The target was the pectinesterase inhibitor domain-containing protein from Saponaria officinalis.

Target sequence: MYTKTAQLVILVLLTISLHNPRSVNGDDDLVTRLCKSTSSSAECRVCVASVSVDTGLPTTDIGVVEYVMACGTTAIEHVYKDAYAYKSKATDPALKDALHVCHDLGEAAKPSANQVRYDVRIRDFNSAKAIISSQILAVNACADHAKSKGVQLPQEMYRDLEIVNNFWDGMVLKMLDSLH

Starting binder sequence: MSSRLDKLIAILQEFISDLEAERDADPAALREAAIYAEDFLAKLRREADRTDGDDDRREALEEAERRIQRILDSL

Here is the predicted structure of the unmutated complex.
């Protein structure tokens, strides 16, 4: 359901983008071109624009990838922050344990981000993709753990995980595949 | 003269227009995209407040907020 919902949003926005091509000069042309390789060109462009508010538009292909990775990192942060917030309010011990696991798995993904960034900067995309794939599996394992215990996580947690998959699998991995 | 902030506001406006035009979208997916647009708007509003307070920018961001809310109310 959550993966299907994210795929539907991506498909809708991609269809709109294909029907309304635009020509924009400068750094926006770079972003538009690289975002076309992703599952959602529009969300990719909004992500890069959102990061660019404080940091300026990226000027290189690696820069675009790093900006989308920043959105992906924020998505992972939402997983473990929401898990912590829900855990502090939960009264059911089984739910508290499941949320604790989601928090720990989400937080454990943080050290990998520095290594991915390094690998991307030196254009070792095979190493970067391997770490990203491992990171995605680790973060999503918290939902698998909850399911194995017969526990339903809050809906926001499933949405947080869907967003992580959208940015990392749907965008970052797709862009790295397009770069050589 | 178009500034970096004005370019970014234009990207938000285009995204909102895409959401408004989408007739076949699943309501849950459209809600998620609108919420994502709200997060972007909040960043732009904060940056607009840090600059010299261009009334045109504030008005554009207020209109963007109303457009997103209209989408959300329709779901």

All structures and outcomes described here were computed, and none was tested by experiment.

## Design 1: D26E/K43E

Consider D26E/K43E, which tended to worsen predicted binding. Binder D26 lay in a loop and had no consistent contact with the target, whereas K43, on helix 2, rested against target S50 and hydrogen bonded to it. The variant could not be placed on the target with confidence. Reversing the charge of an interface residue seemed the likelier cause, although the two changes were not separated. The starting binder remained the parent sequence, the best so far and the basis for further changes.

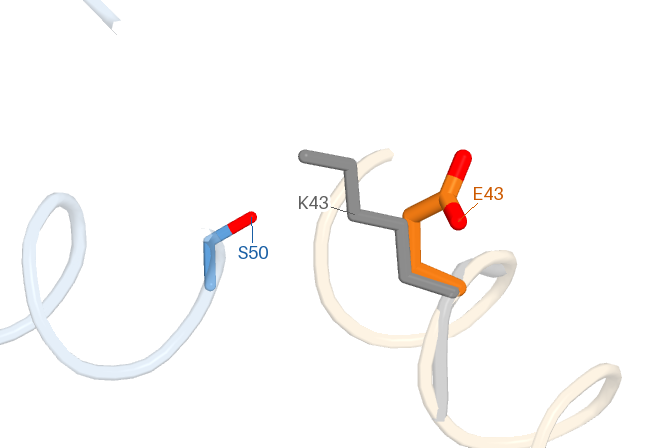
K43E near target S50, with the variant laid onto the parent's pose; the old side chain is gray, the new one orange and target residues blue. Throughout, dashed lines are the polar contacts of just the one model drawn; the text follows the consensus of the predictions, so the two can differ.

## Design 2: I11M/D18S

If I11M/D18S were made, binding would probably be compromised, according to the prediction. Both positions lay on binder helix 1, where I11 packed against target A49 and D18 against target I16. No reliable bound arrangement emerged for the variant. A flexible methionine may have covered the small alanine less well than a branched isoleucine, or serine may have been too short to reach I16. Neither change was kept.

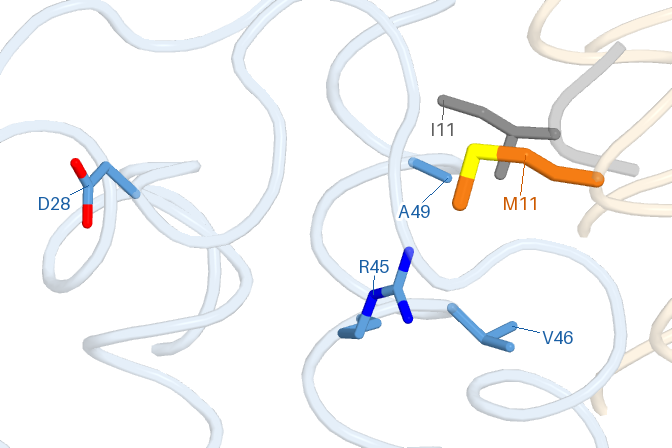
I11M with target D28, R45, V46 and A49.

## Design 3: K43Q

The predicted interaction between the target and the K43Q variant suffered. Glutamine could in principle donate a hydrogen bond to target S50, as lysine had, but it was shorter and uncharged, and the variant's position on the target was uncertain. Because this change stood alone, it showed that even removing the charge at binder position 43, without reversing it, was unfavorable. Lysine was retained.

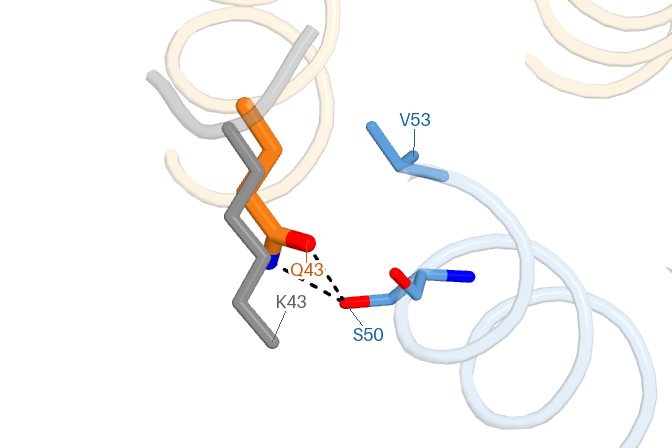
K43Q with target S50 and V53.

## Design 4: Y36M

When Y36M was made, the binder was predicted to bind the target far better. On binder helix 2, Y36 had packed against target V46 and F167. Methionine kept the contact with V46, gave up F167 and lay against target E43 instead. A slender, flexible side chain may have let the two proteins settle together more closely than a rigid aromatic ring allowed. This variant became the parent sequence.

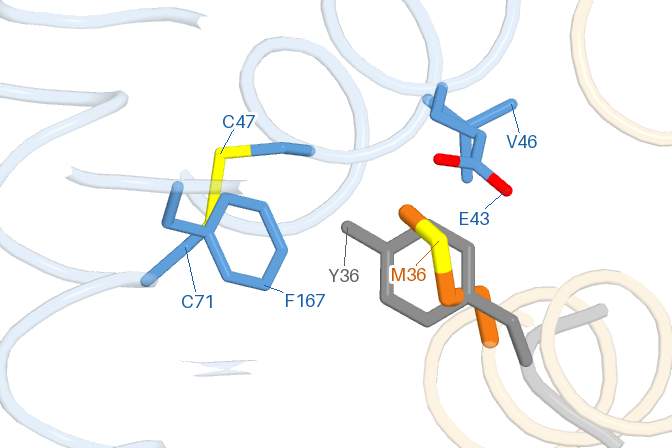
Y36M with target E43, V46, C47, C71 and F167.

## Design 5: R4L/F15T

From what the model indicated, R4L/F15T likely diminished binding greatly. Near the start of binder helix 1, R4 had hydrogen bonded to the backbone of target S52 and V53 and touched G56. Farther along, F15 had covered target A42 and V46. Leucine could not form those hydrogen bonds, and threonine offered much less nonpolar surface than phenylalanine. Either loss might have explained why no dependable complex was obtained, and the pair was discarded.

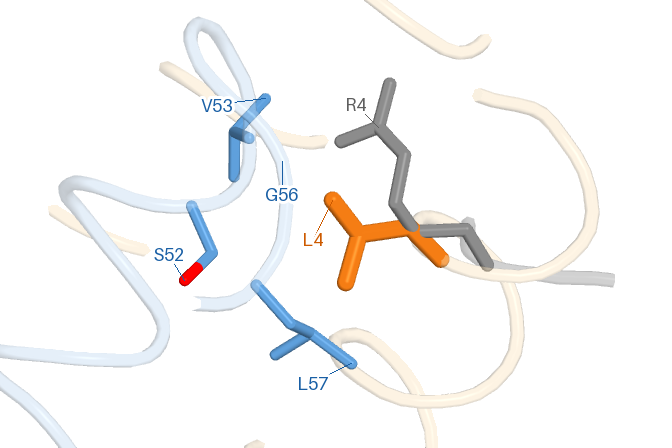
R4L near target S52, V53, G56 and L57, with the variant laid onto the parent's pose.

## Design 6: F40E/E47F

Consider F40E/E47F, which made predicted binding much worse. Binder F40 had sat at the center of the interface, against target V46, A49, S50 and V53. Binder E47 had touched V53 while lying near the like charge of target D54. The variant had no well-defined place on the target. Burying a carboxylate against a largely nonpolar patch is costly, and this probably outweighed any relief from removing the charge at position 47. The parent sequence stood.

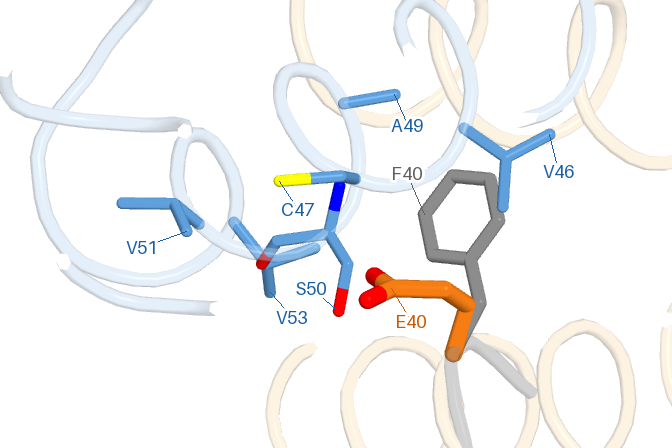
F40E near target V46, A49, S50 and V53, with the variant laid onto the parent's pose.

## Design 7: A29R/E47K

If A29R/E47K were made, computed binding would probably be improved. Binder A29 had made no regular contact, while the longer arginine just reached target S40 and E43. At binder position 47, lysine preserved the packing against target V53 and removed the negative charge beside D54. Binder F15 also gained a contact with target E43.

Both changes put positive charge near acidic target residues, a plausible source of the gain, though their separate shares were unknown. Both entered the parent sequence.

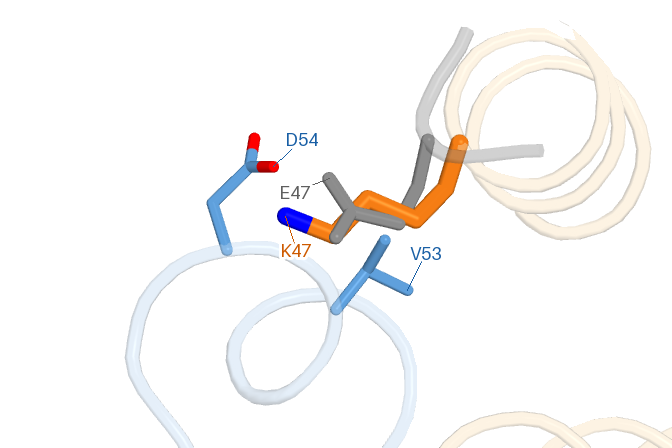
E47K with target V53 and D54.

## Design 8: K43Q

The modelled interaction between the target and the K43Q variant of this newer parent suffered. Binder K43 had hydrogen bonded to target S50 and packed against V53, and glutamine kept only the packing. Binder L44 also lost touch with V53, and binder E32 came close to the like charge of target E162. The effect thus seemed to spread beyond the changed residue, as though lysine helped to seat helix 2. K43 stayed.

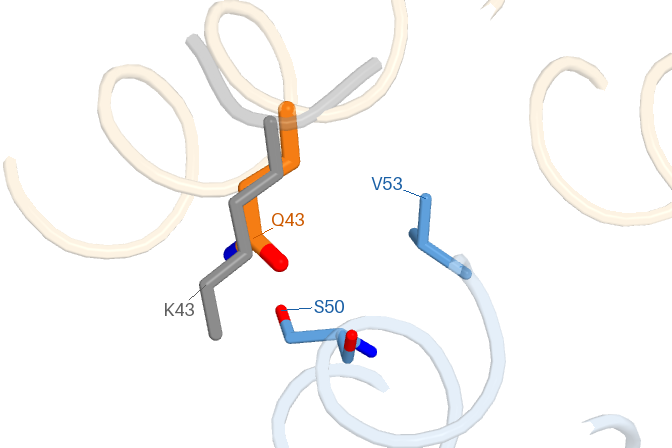
K43Q with target S50 and V53.

## Design 9: L8W/I11V

When L8W/I11V was made, the binder was expected to bind far worse. On binder helix 1, tryptophan kept the contacts of L8 with target A49, S52 and V53 and added L57, but the shorter V11 only grazed A49. Elsewhere, binder D18 gained a salt bridge with target R45, binder E32 packed against and hydrogen bonded to target N166, and binder F15 lost target E43.

These mostly added contacts did not explain so large a decline. A bulky ring beside a shortened neighbor may have spoiled the fit around A49. Neither change was carried forward.

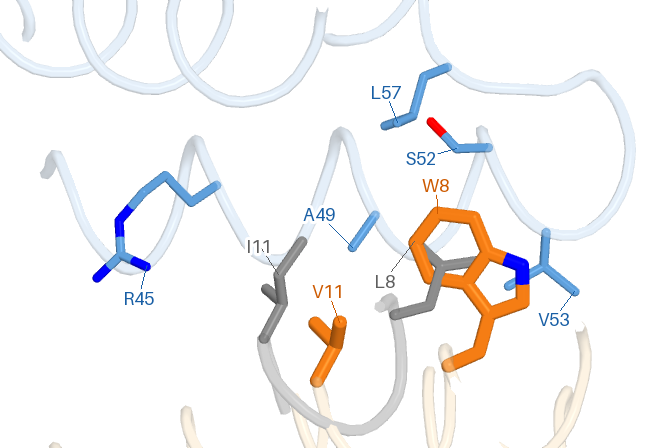
L8W/I11V with target R45, A49, S52, V53 and L57.

## Design 10: R31D/F40W

From what the model indicated, R31D/F40W likely weakened binding severely, and the binder's placement became unreliable. Binder R31 had no lasting contact with the target, which directed suspicion toward position 40. Tryptophan remained aromatic but may have been too large for the space F40 filled over target V46, A49, S50 and V53. An indirect effect of the charge reversal at position 31 could not be excluded. Both changes were dropped.

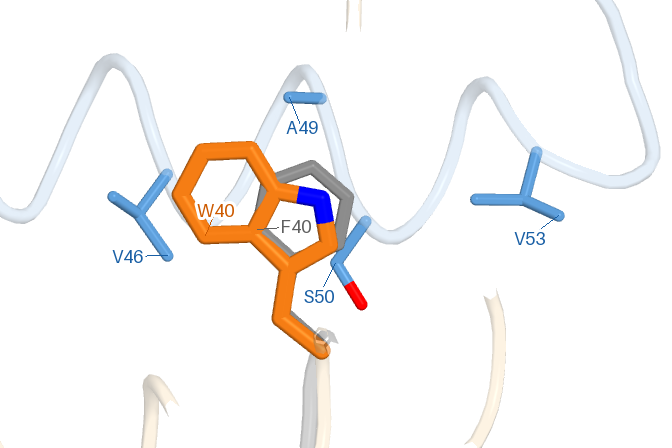
F40W near target V46, A49, S50 and V53, with the variant laid onto the parent's pose.

## Design 11: F15W/K47L

Consider F15W/K47L, which worsened predicted binding sharply. In the parent sequence, binder F15 lay against target A42, E43 and V46, and binder K47 against V53. The variant yielded no trustworthy complex from which to read new contacts. Tryptophan may have crowded a site suited to phenylalanine, while leucine gave up a positive charge near target D54. The parent sequence was left as it was.

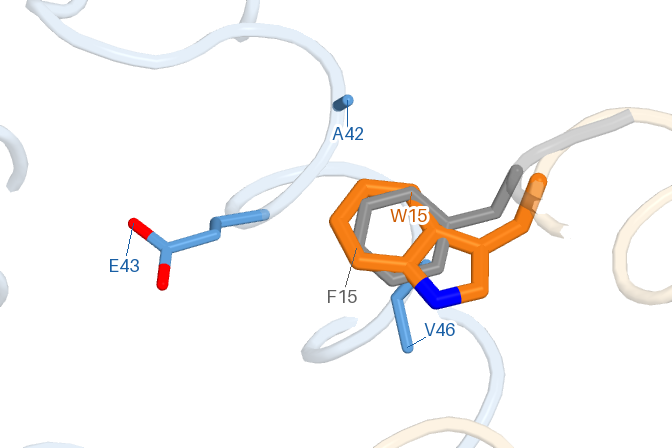
F15W with target A42, E43 and V46.

## Design 12: S2D

If S2D were made, predicted binding would probably be almost untouched. Binder position 2 lay at the beginning of helix 1, and neither serine nor aspartate engaged the target consistently. An added negative charge apparently mattered little outside the interface. With no clear benefit, the change was not adopted.

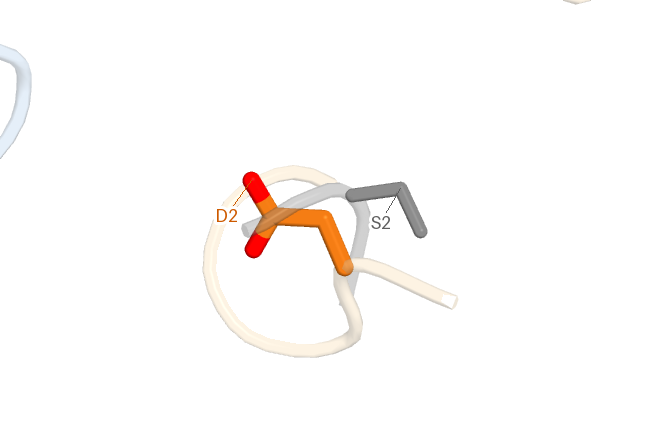
S2D, with no target residue close enough to be drawn.

## Design 13: I11T/K43Q

The computed interaction between the target and the I11T/K43Q variant suffered badly. The smaller, polar T11 scarcely met target A49. Binder Q43 hydrogen bonded to target S50 and packed against it rather than V53. The binder shifted on the target, losing the contact of L8 with target S52, that of L44 with target V53, and the salt bridge from E14 to target R45.

A hydrogen bond to S50 was therefore not sufficient to hold the parent's arrangement. Since K43Q alone had cost less in the same parent, I11T probably added to the damage. The pair was rejected.

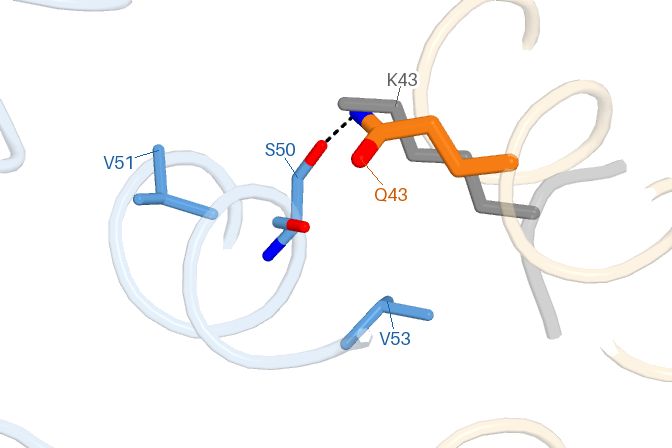
K43Q with target S50, V51 and V53.

## Design 14: R29K/F40I

From what the model indicated, R29K/F40I likely reduced binding substantially, leaving no convincing bound structure. R29K conserved the charge of a binder residue that only brushed target S40 and E43. F40I, by contrast, replaced the broad ring over target V46, A49, S50 and V53 with a smaller, branched group, and seemed the more probable cause. Together with the glutamate and tryptophan variants, it suggested that position 40 depended on shape as well as nonpolar character. Neither change was retained.

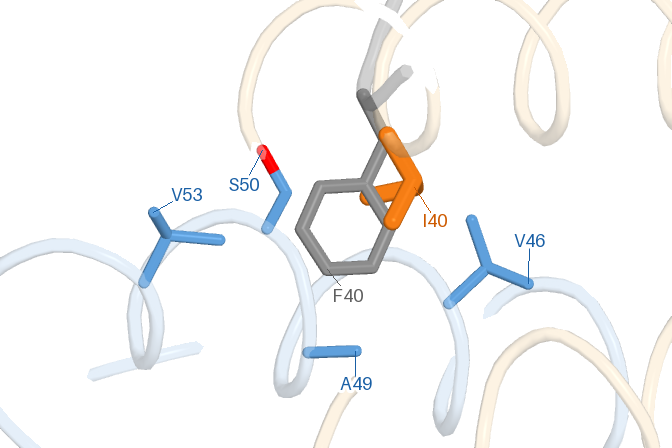
F40I with target V46, A49, S50 and V53.

## Design 15: R4L/A33L

When R4L/A33L was made, the binder was predicted to bind better. In this parent sequence, binder R4 merely lay against target G56, without its earlier backbone hydrogen bonds, and leucine packed against target L57 instead. On binder helix 2, L33 rested on target E43, which alanine had hardly reached. Binder F15 lost its contact with that glutamate, and binder E32 approached the like charge of target E162.

Added nonpolar packing at the two ends of the interface plausibly outweighed these costs, though neither change was tested alone. The result also hinted that F15T had been the harmful change in design 5, albeit in a different parent. Both leucines were kept.

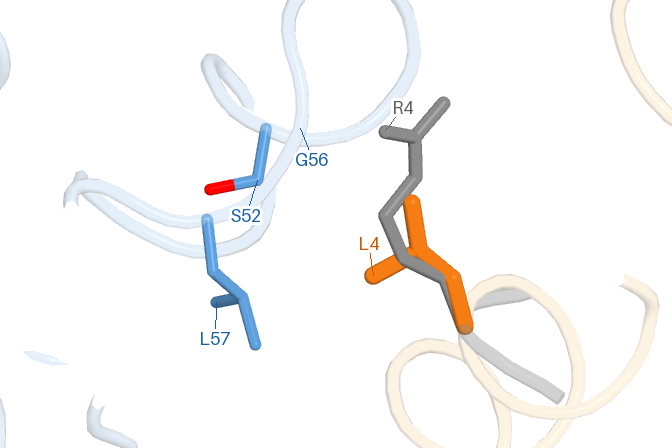
R4L with target S52, G56 and L57, with the old binder laid onto the new pose.

## The resulting binder

Design 15 was the best overall. It carried R4L/A29R/A33L/Y36M/E47K and was predicted, with a confidently modelled interface, to bind far better than the starting binder.

Final sequence: MSSLLDKLIAILQEFISDLEAERDADPARLRELAIMAEDFLAKLRRKADRTDGDDDRREALEEAERRIQRILDSL

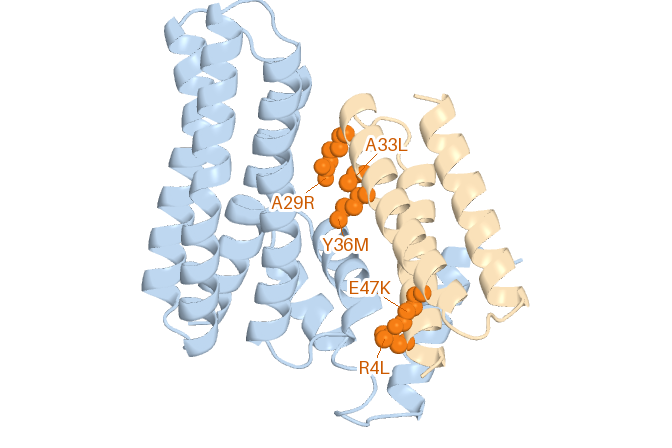
The final complex, with the target pale blue, the binder pale orange and side chains that differ from the start shown as orange spheres.

The predictions favored a closely fitted nonpolar surface along the target helix bearing A42, V46, A49 and V53. Binder helix 1 supplied L8, I11 and F15, with L4 reaching target L57. Helix 2 supplied L33, F40, L44 and M36, which lay against target E43, V46 and C47. A flexible methionine in place of tyrosine at position 36 gave the clearest single gain.

Around this core, the predictions favored complementary charge. Binder E14, R29, E32 and R50 formed salt bridges with target R45, E43, R159 and D54, respectively. Lysine suited binder position 43, where it hydrogen bonded to target S50, and position 47, where it packed against target V53 without repelling D54.

The predictions argued against glutamine or glutamate at binder position 43 and, on the evidence of paired changes only, against tryptophan at position 8 or any replacement tried for I11, F15 or F40. Overall, they favored preserving the size and shape of these core side chains while adding packing and matching charge at the edges.